User: The target is the protein-export chaperone SecB from Parabacteroides, or possibly one domain of it.

Target sequence: MGEVKKAKFSFEKYIIEDATIHVSNKKMDKTINFNFELKGLIDKDQKIFELTLETSIKDKAESFLIEISAVATFKYVEDENGDIPMPFLLHNAPAILFPYIRAYIANLSALSGIQTILLPTINMSGLAKELERNIKYKEKKPE

Starting nanobody: QVQLQESGGGLVQPGGSLRLSCAASGTIDDLGLMGWYRQAPGKERELVASIFSNGSSDYAESVEGRFTISRDNVKNTLYLQMNSLKPEDTAMYYCRDYWTGSWGQGTQVTVSS

Predicted complex (target, then binder):
Amino acid sequence: MGEVKKAKFSFEKYIIEDATIHVSNKKMDKTINFNFELKGLIDKDQKIFELTLETSIKDKAESFLIEISAVATFKYVEDENGDIPMPFLLHNAPAILFPYIRAYIANLSALSGIQTILLPTINMSGLAKELERNIKYKEKKPE
Amino acid sequence: QVQLQESGGGLVQPGGSLRLSCAASGTIDDLGLMGWYRQAPGKERELVASIFSNGSSDYAESVEGRFTISRDNVKNTLYLQMNSLKPEDTAMYYCRDYWTGSWGQGTQVTVSS
Repeated sequence: MGEVKKAKFSFEKYIIEDATIHVSNKKMDKTINFNFELKGLIDKDQKIFELTLETSIKDKAESFLIEISAVATFKYVEDENGDIPMPFLLHNAPAILFPYIRAYIANLSALSGIQTILLPTINMSGLAKELERNIKYKEKKPE
Repeated sequence: QVQLQESGGGLVQPGGSLRLSCAASGTIDDLGLMGWYRQAPGKERELVASIFSNGSSDYAESVEGRFTISRDNVKNTLYLQMNSLKPEDTAMYYCRDYWTGSWGQGTQVTVSS
């Protein structure tokens, strides 16, 4: 039987769980530092992958500080061998979420009356490796 | 560019134990998620256990409680401790590195009385 394979990986939603911006009277420095942290949680029972992205942005003079916590939810389909589609979780999920966070930060900064802050080009290979180190299987509840 | 070599298979009686090893070599930057698979005659290859570099692991229902996956990130070696072996565990066992998609050549495990 030939069947149309469902996409192995689908983006369901994202939520900005927390977003803060602090602006001071200091003159903004041209040097802007970006810090990203990725974490992942795999729920095998529900076939859900939860991706958390923590972003911290400030200039050298500390004239502003932006902190964003975002959680994205993805559904996945196991293949015929029972494999979780790890390349999608490690590479595609961050790549799908990142443009939304880029847009959010650009709007947040511009609407706050400071220079529009655009996220730089990100090394996806480095993000995938960081995510792999911070990904876990959800523990089954004892109930 | 990553080469995986399994070892430790053999013939064992029901209730016995075996420890499989998978040595990784070649161009290794930092091995990520790795797994053990098995393929019994006439069946599809199935995932037995997987482990992230941070030690987070998961098991197929059929082996949970009997098999333990572990890894040595310094030696780049993946292990599978198989206890309380059953005839249905008879299969060719394969190691996989998910980062590169590489497979080992396999090691045979046979459980028979």

Where is the site?

Model: It spans the target's helical stretches M86 to H91 and A128 to R133, the strand I135 to Y137, and loop residues K44 and D79 to D83. Numbering is sequential along each chain, with no antibody scheme. All structures and binding effects here come from computation, not measurement.

User: Swaps are always in the nanobody, and the template is the best design so far. What about F52I, Y98R and W99L? In CDR2, F52 lies against the target's I42, M86, E132, I135 and Y137. In CDR3, Y98 grazes D83, and W99 rests on L90 and H91.

Model: Predicted binding is stronger, so this mutant becomes the template. I52 sits along the target's I135, K136 and Y137, while L99 keeps L90. R98 meets M86 and forms a salt bridge with D83. That charge pairing may help, but no single swap can take the credit.

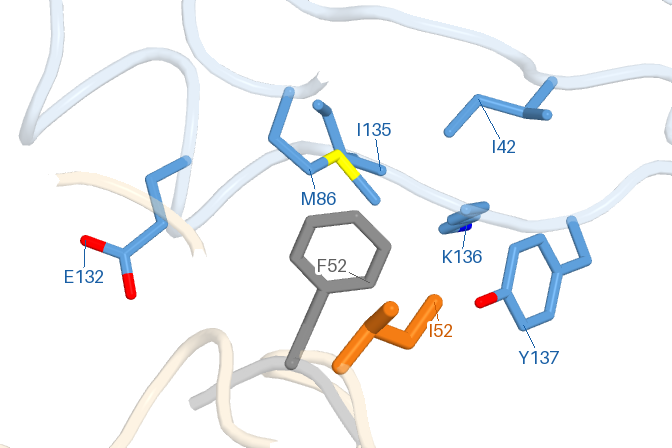
F52I near target I42, M86, E132 and I135 to Y137, with the old side chain gray, the new orange and target residues blue. Throughout, dashed lines are the polar contacts of just the one model drawn; a bond that most other predictions lack is treated as absent in the text.

User: And L33H, S53E and D58Y? L33 in CDR1 touches the target's M86 and E132. In CDR2, S53 hydrogen-bonds to E132 and leans on R133, and D58 pairs with K44.

Model: This mutant comes out behind in the prediction. H33 still touches M86 and bonds to the E132 backbone. E53 and Y58 lie against the target without the old hydrogen bonds or salt bridge, which may be the cost.

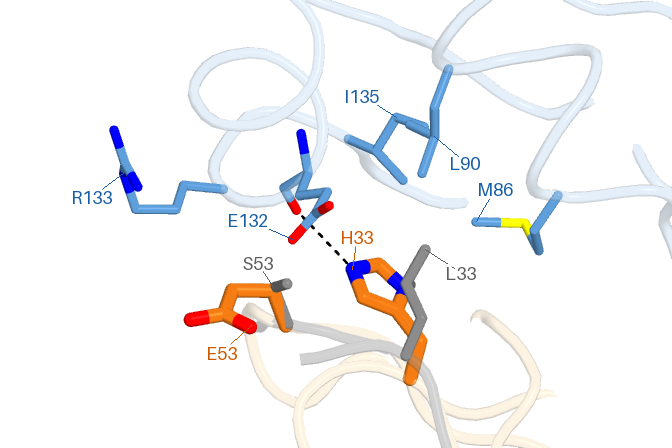
L33H and S53E near target M86, L90, E132 and R133.

User: What of D30K, S56R and L99Y? D30 in CDR1 forms salt bridges with the target's K129 and R133, close to E132. S56 in CDR2 touches Y137, and L99 touches L90.

Model: The modelled interaction gets much weaker, and no reliable pose emerges. Lysine facing two positive target residues could be repelled, though either bulky swap might also contribute.

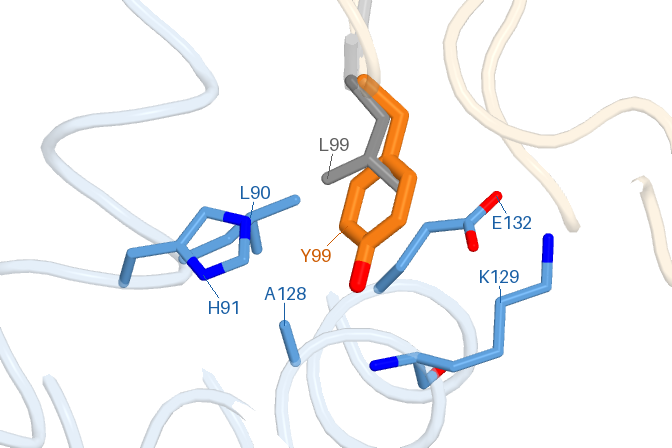
L99Y overlaid on the template's pose, near target L90, H91, A128, K129 and E132.

User: How about D29V, S53D and D58E? D29 in CDR1 just brushes the target's K129 and R133, S53 bonds to E132, and D58 pairs with K44.

Model: Predicted binding is far weaker, with the nanobody's placement uncertain. D53 would put an acid beside the acidic E132, one possible cause among these swaps.

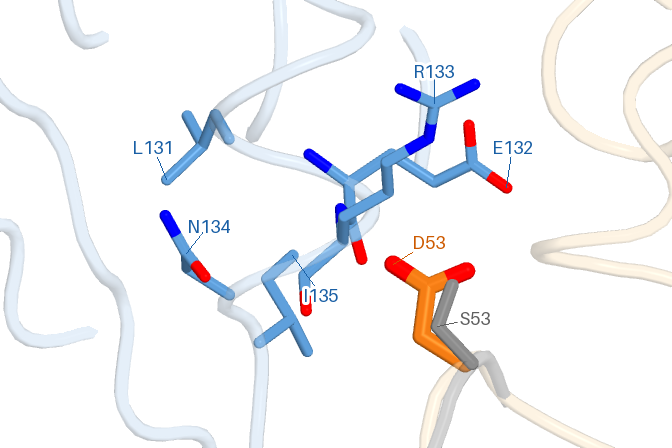
S53D overlaid on the template's pose, near target L131 to I135.

User: Suppose we take G32R, S53L and R96Y. The backbone of G32 in CDR1 bonds to the target's E132, as S53 does, and R96 in CDR3 forms a salt bridge with D79.

Model: That falls far behind in the prediction and has no trustworthy pose. It gives up a hydroxyl and a charge pair, and the added bulk may crowd E132.

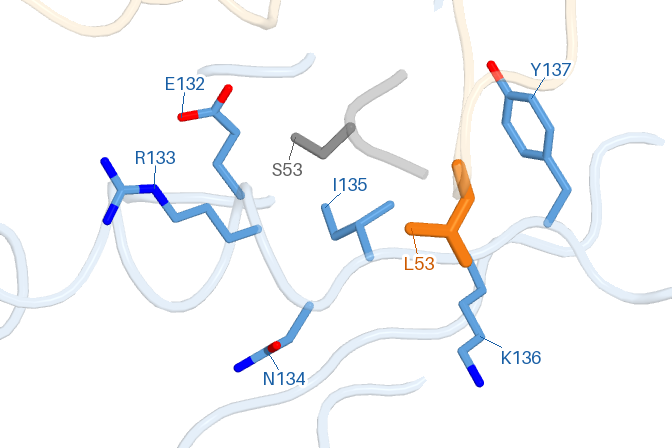
S53L overlaid on the template's pose, near target E132 to Y137.

User: And G32Y, R96S and R98I? G32 bonds to the target's E132, R96 pairs with D79, and R98 pairs with D83 while touching M86.

Model: Predicted binding is much weaker, and the complex cannot be placed with confidence. Removing both arginines plausibly leaves the target's acidic loop without partners, and tyrosine may not fit where glycine sat.

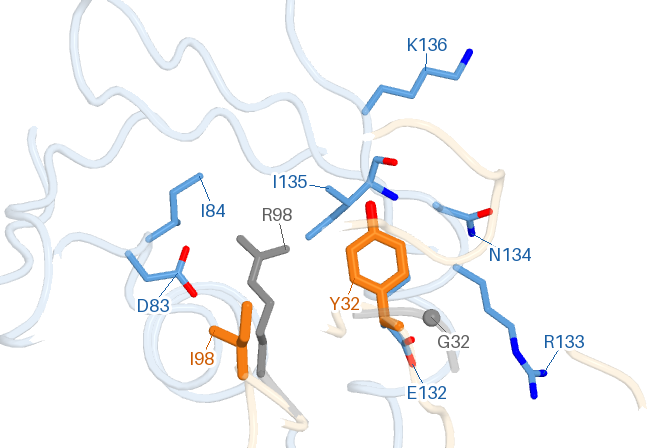
R98I and G32Y overlaid on the template's pose, near target D83, I84 and E132 to K136.

User: What about I28D, I52F and R98Y? I28 in CDR1 has no lasting contact, I52 lies along the target's I135 to Y137, and R98 meets D83 and M86.

Model: The modelled interaction gets weaker. D28 stays unengaged, F52 recovers its broad starting contacts, and Y98 rests on D83 and M86 without a salt bridge. More contact at 52 is evidently no guarantee, though the swaps cannot be separated.

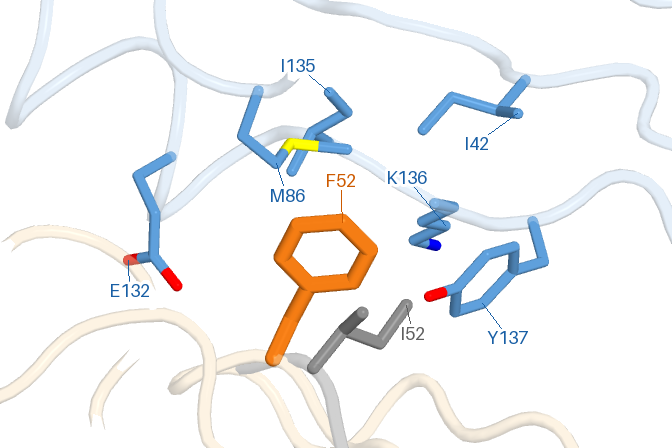
I52F near target I42, M86, E132 and I135 to Y137.

User: How do D30T, L33V and S56V fare? D30 pairs with the target's K129 and R133, L33 touches M86 and E132, and S56 touches Y137.

Model: They come out far behind in the prediction, without a dependable pose. As with D30K, the acid facing K129 and R133 is gone, which may matter, but neither mutant tests that alone.

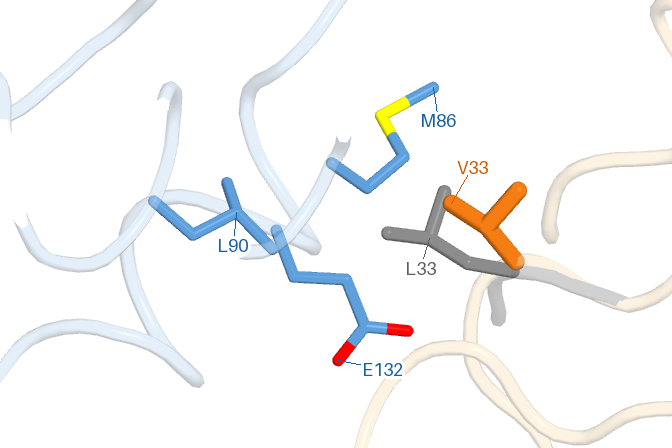
L33V overlaid on the template's pose, near target M86, L90 and E132.

User: What does S53I do by itself? The serine bonds to both the backbone and side chain of the target's E132 and leans on R133.

Model: Predicted binding is far weaker, and the pose becomes uncertain. Isoleucine is bulkier and has no hydroxyl, so this spot probably needs a small hydrogen-bond donor. That fits the other mutants that replace S53.

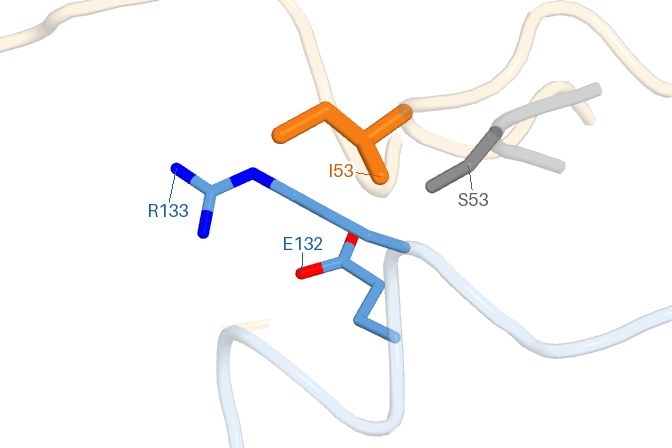
S53I beside target E132 and R133.

User: And D29E, S53K and R96T? D29 skims the target's K129 and R133, S53 bonds to E132, and R96 pairs with D79.

Model: The modelled interaction gets much weaker, with no convincing pose. Lysine could in principle pair with E132, but may be too long here, and the bridge to D79 is removed as well.

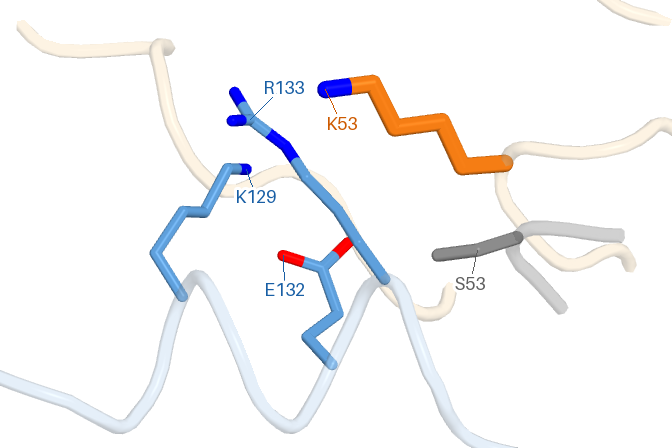
S53K overlaid on the template's pose, near target K129, E132 and R133.

User: What about S56N alone, where serine touches the target's Y137?

Model: It lands far behind in the prediction. N56 still touches Y137, and the nanobody even adds contacts from S53 to E132 and from L99 to P87. The contacts do not explain this loss.

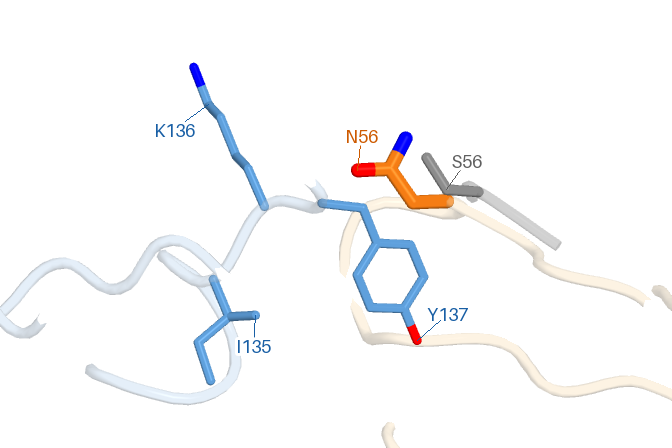
S56N near target I135, K136 and Y137.

User: And D29A, given the aspartate's light touch on the target's K129 and R133?

Model: Predicted binding is about the same, and the template stays. A29 makes no lasting contact, and S53 loses its bond to the E132 side chain. D29 seems to contribute little in this template.

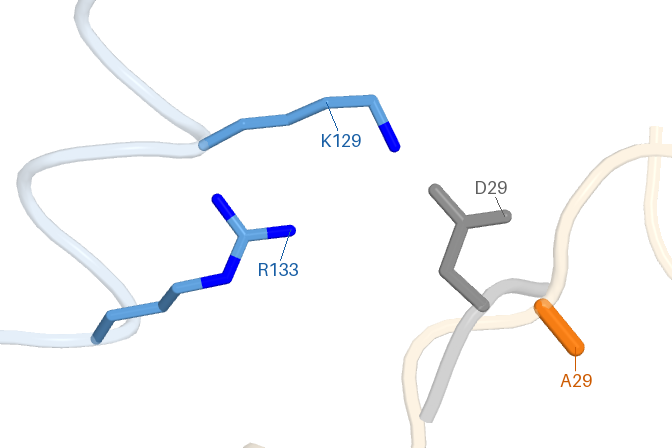
D29A near target K129 and R133.

User: What happens with only D58E? The aspartate forms a salt bridge with the target's K44.

Model: The modelled interaction gets far weaker, and no pose is reliable. The charge is unchanged, so glutamate's extra length probably spoils the fit. This swap could also suffice to explain the loss seen alongside D29V and S53D.

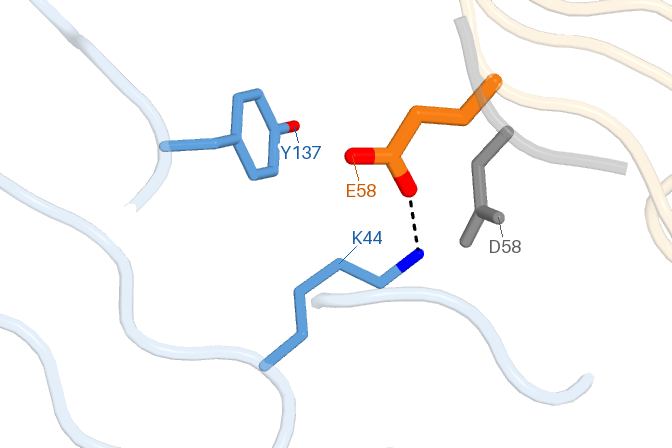
D58E near target K44 and Y137.

User: How about G101D? This CDR3 glycine has no stable contact with the target.

Model: The mutant comes out ahead in the prediction and becomes the template. D101 makes no stable contact either, but the nanobody's R96 gains a salt bridge with the target's D83, while S53 loses its bond to the E132 side chain. The benefit may be indirect, through the shape of CDR3.

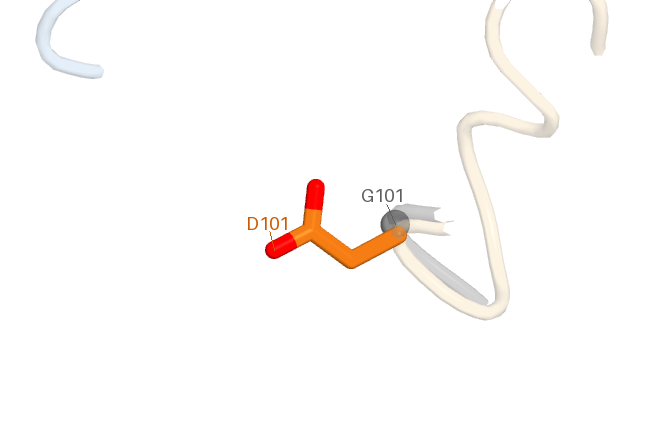
G101D, with no target residue close enough to be drawn.

User: And L33A, S56D and R98Y? L33 touches the target's M86 and E132, S56 touches Y137, and R98 pairs with D83 and touches M86.

Model: Predicted binding is stronger, and all three swaps carry forward. A33 bonds to E132 through its backbone, D56 keeps Y137, and Y98 hydrogen-bonds to D83 while lying on M86 and P87. R96 lets go of D83 but touches P87, and the L99 backbone bonds to H91. The smaller alanine may let CDR3 settle against that helix. R98Y also appears in a losing mutant, so its value may depend on its neighbors.

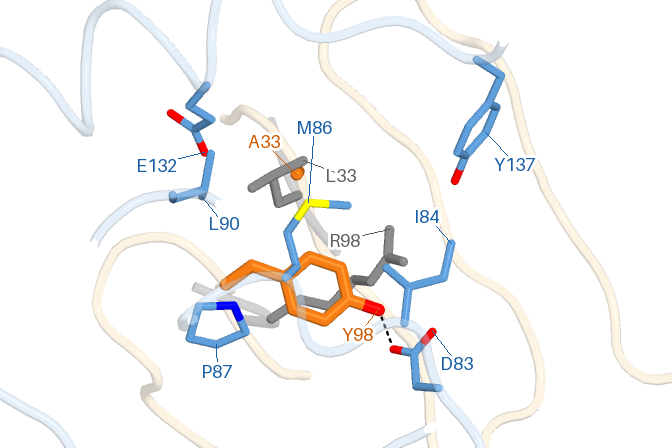
R98Y and L33A near target D83, M86, P87, L90, E132 and Y137.

User: What of D29A, S53E and L99H? D29 now forms salt bridges with the target's K129 and R133. S53 bonds to the E132 backbone and touches R133. L99 nestles among L90, A128, K129 and E132, with a backbone bond to H91.

Model: This mutant comes out far behind in the prediction, its pose unresolved. D29A may cost more now that the aspartate is engaged, but enlarging S53 or putting polar histidine against L90 could also be responsible.

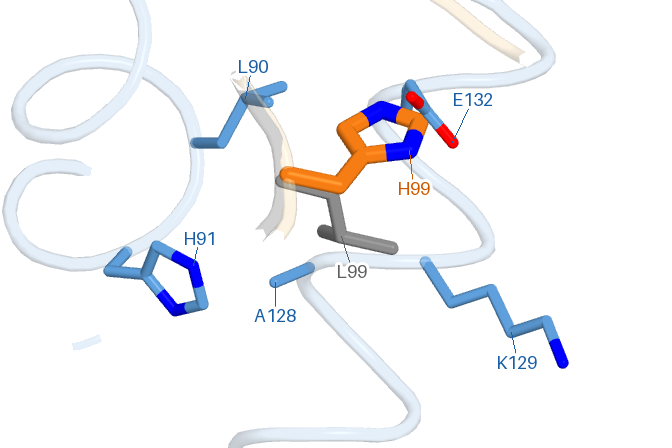
L99H overlaid on the template's pose, near target L90, H91, A128, K129 and E132.

User: Which design is best overall?

Model: The one carrying L33A, F52I, S56D, W99L and G101D, with Y98 restored. Its predicted binding is much stronger than the start's, and its modelled interface is confident.

Final sequence: QVQLQESGGGLVQPGGSLRLSCAASGTIDDLGAMGWYRQAPGKERELVASIISNGDSDYAESVEGRFTISRDNVKNTLYLQMNSLKPEDTAMYYCRDYLTDSWGQGTQVTVSS

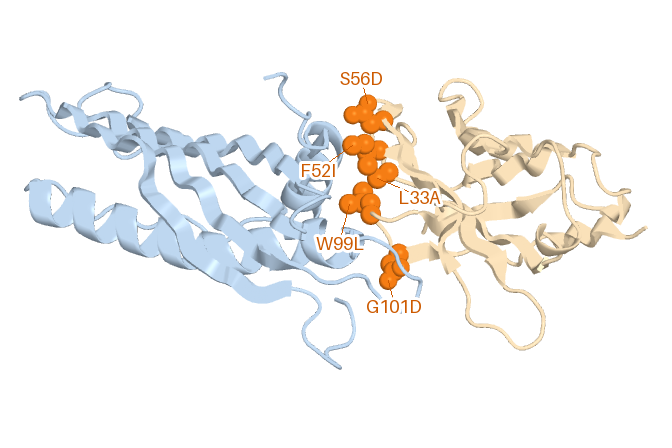
The whole final complex, with the target pale blue, the nanobody pale orange and side chains that differ from the start as orange spheres.

User: What does this target want from a binder?

Model: The predictions favor serine at 53, bonding to the target's E132 backbone, and aspartate at 58, paired with K44. Isoleucine at 53 or glutamate at 58 is enough to weaken predicted binding sharply, as is asparagine at 56. Aspartate at 101 helps by itself and touches P87 in the final model.

Other preferences rest on combined swaps. The predictions favor a CDR1 acid facing K129 and R133, arginine at 96 facing D79, and small residues at 32 and 33. They also favor I52 and D56 against Y137, Y98 on D83, M86 and P87, and L99 against L90. Framework Y37, R45 and L47 hold the target's loop at N81 and D83. Avoid crowding E132, stripping out the charge pairs, or assuming that a similar side chain is a safe substitute.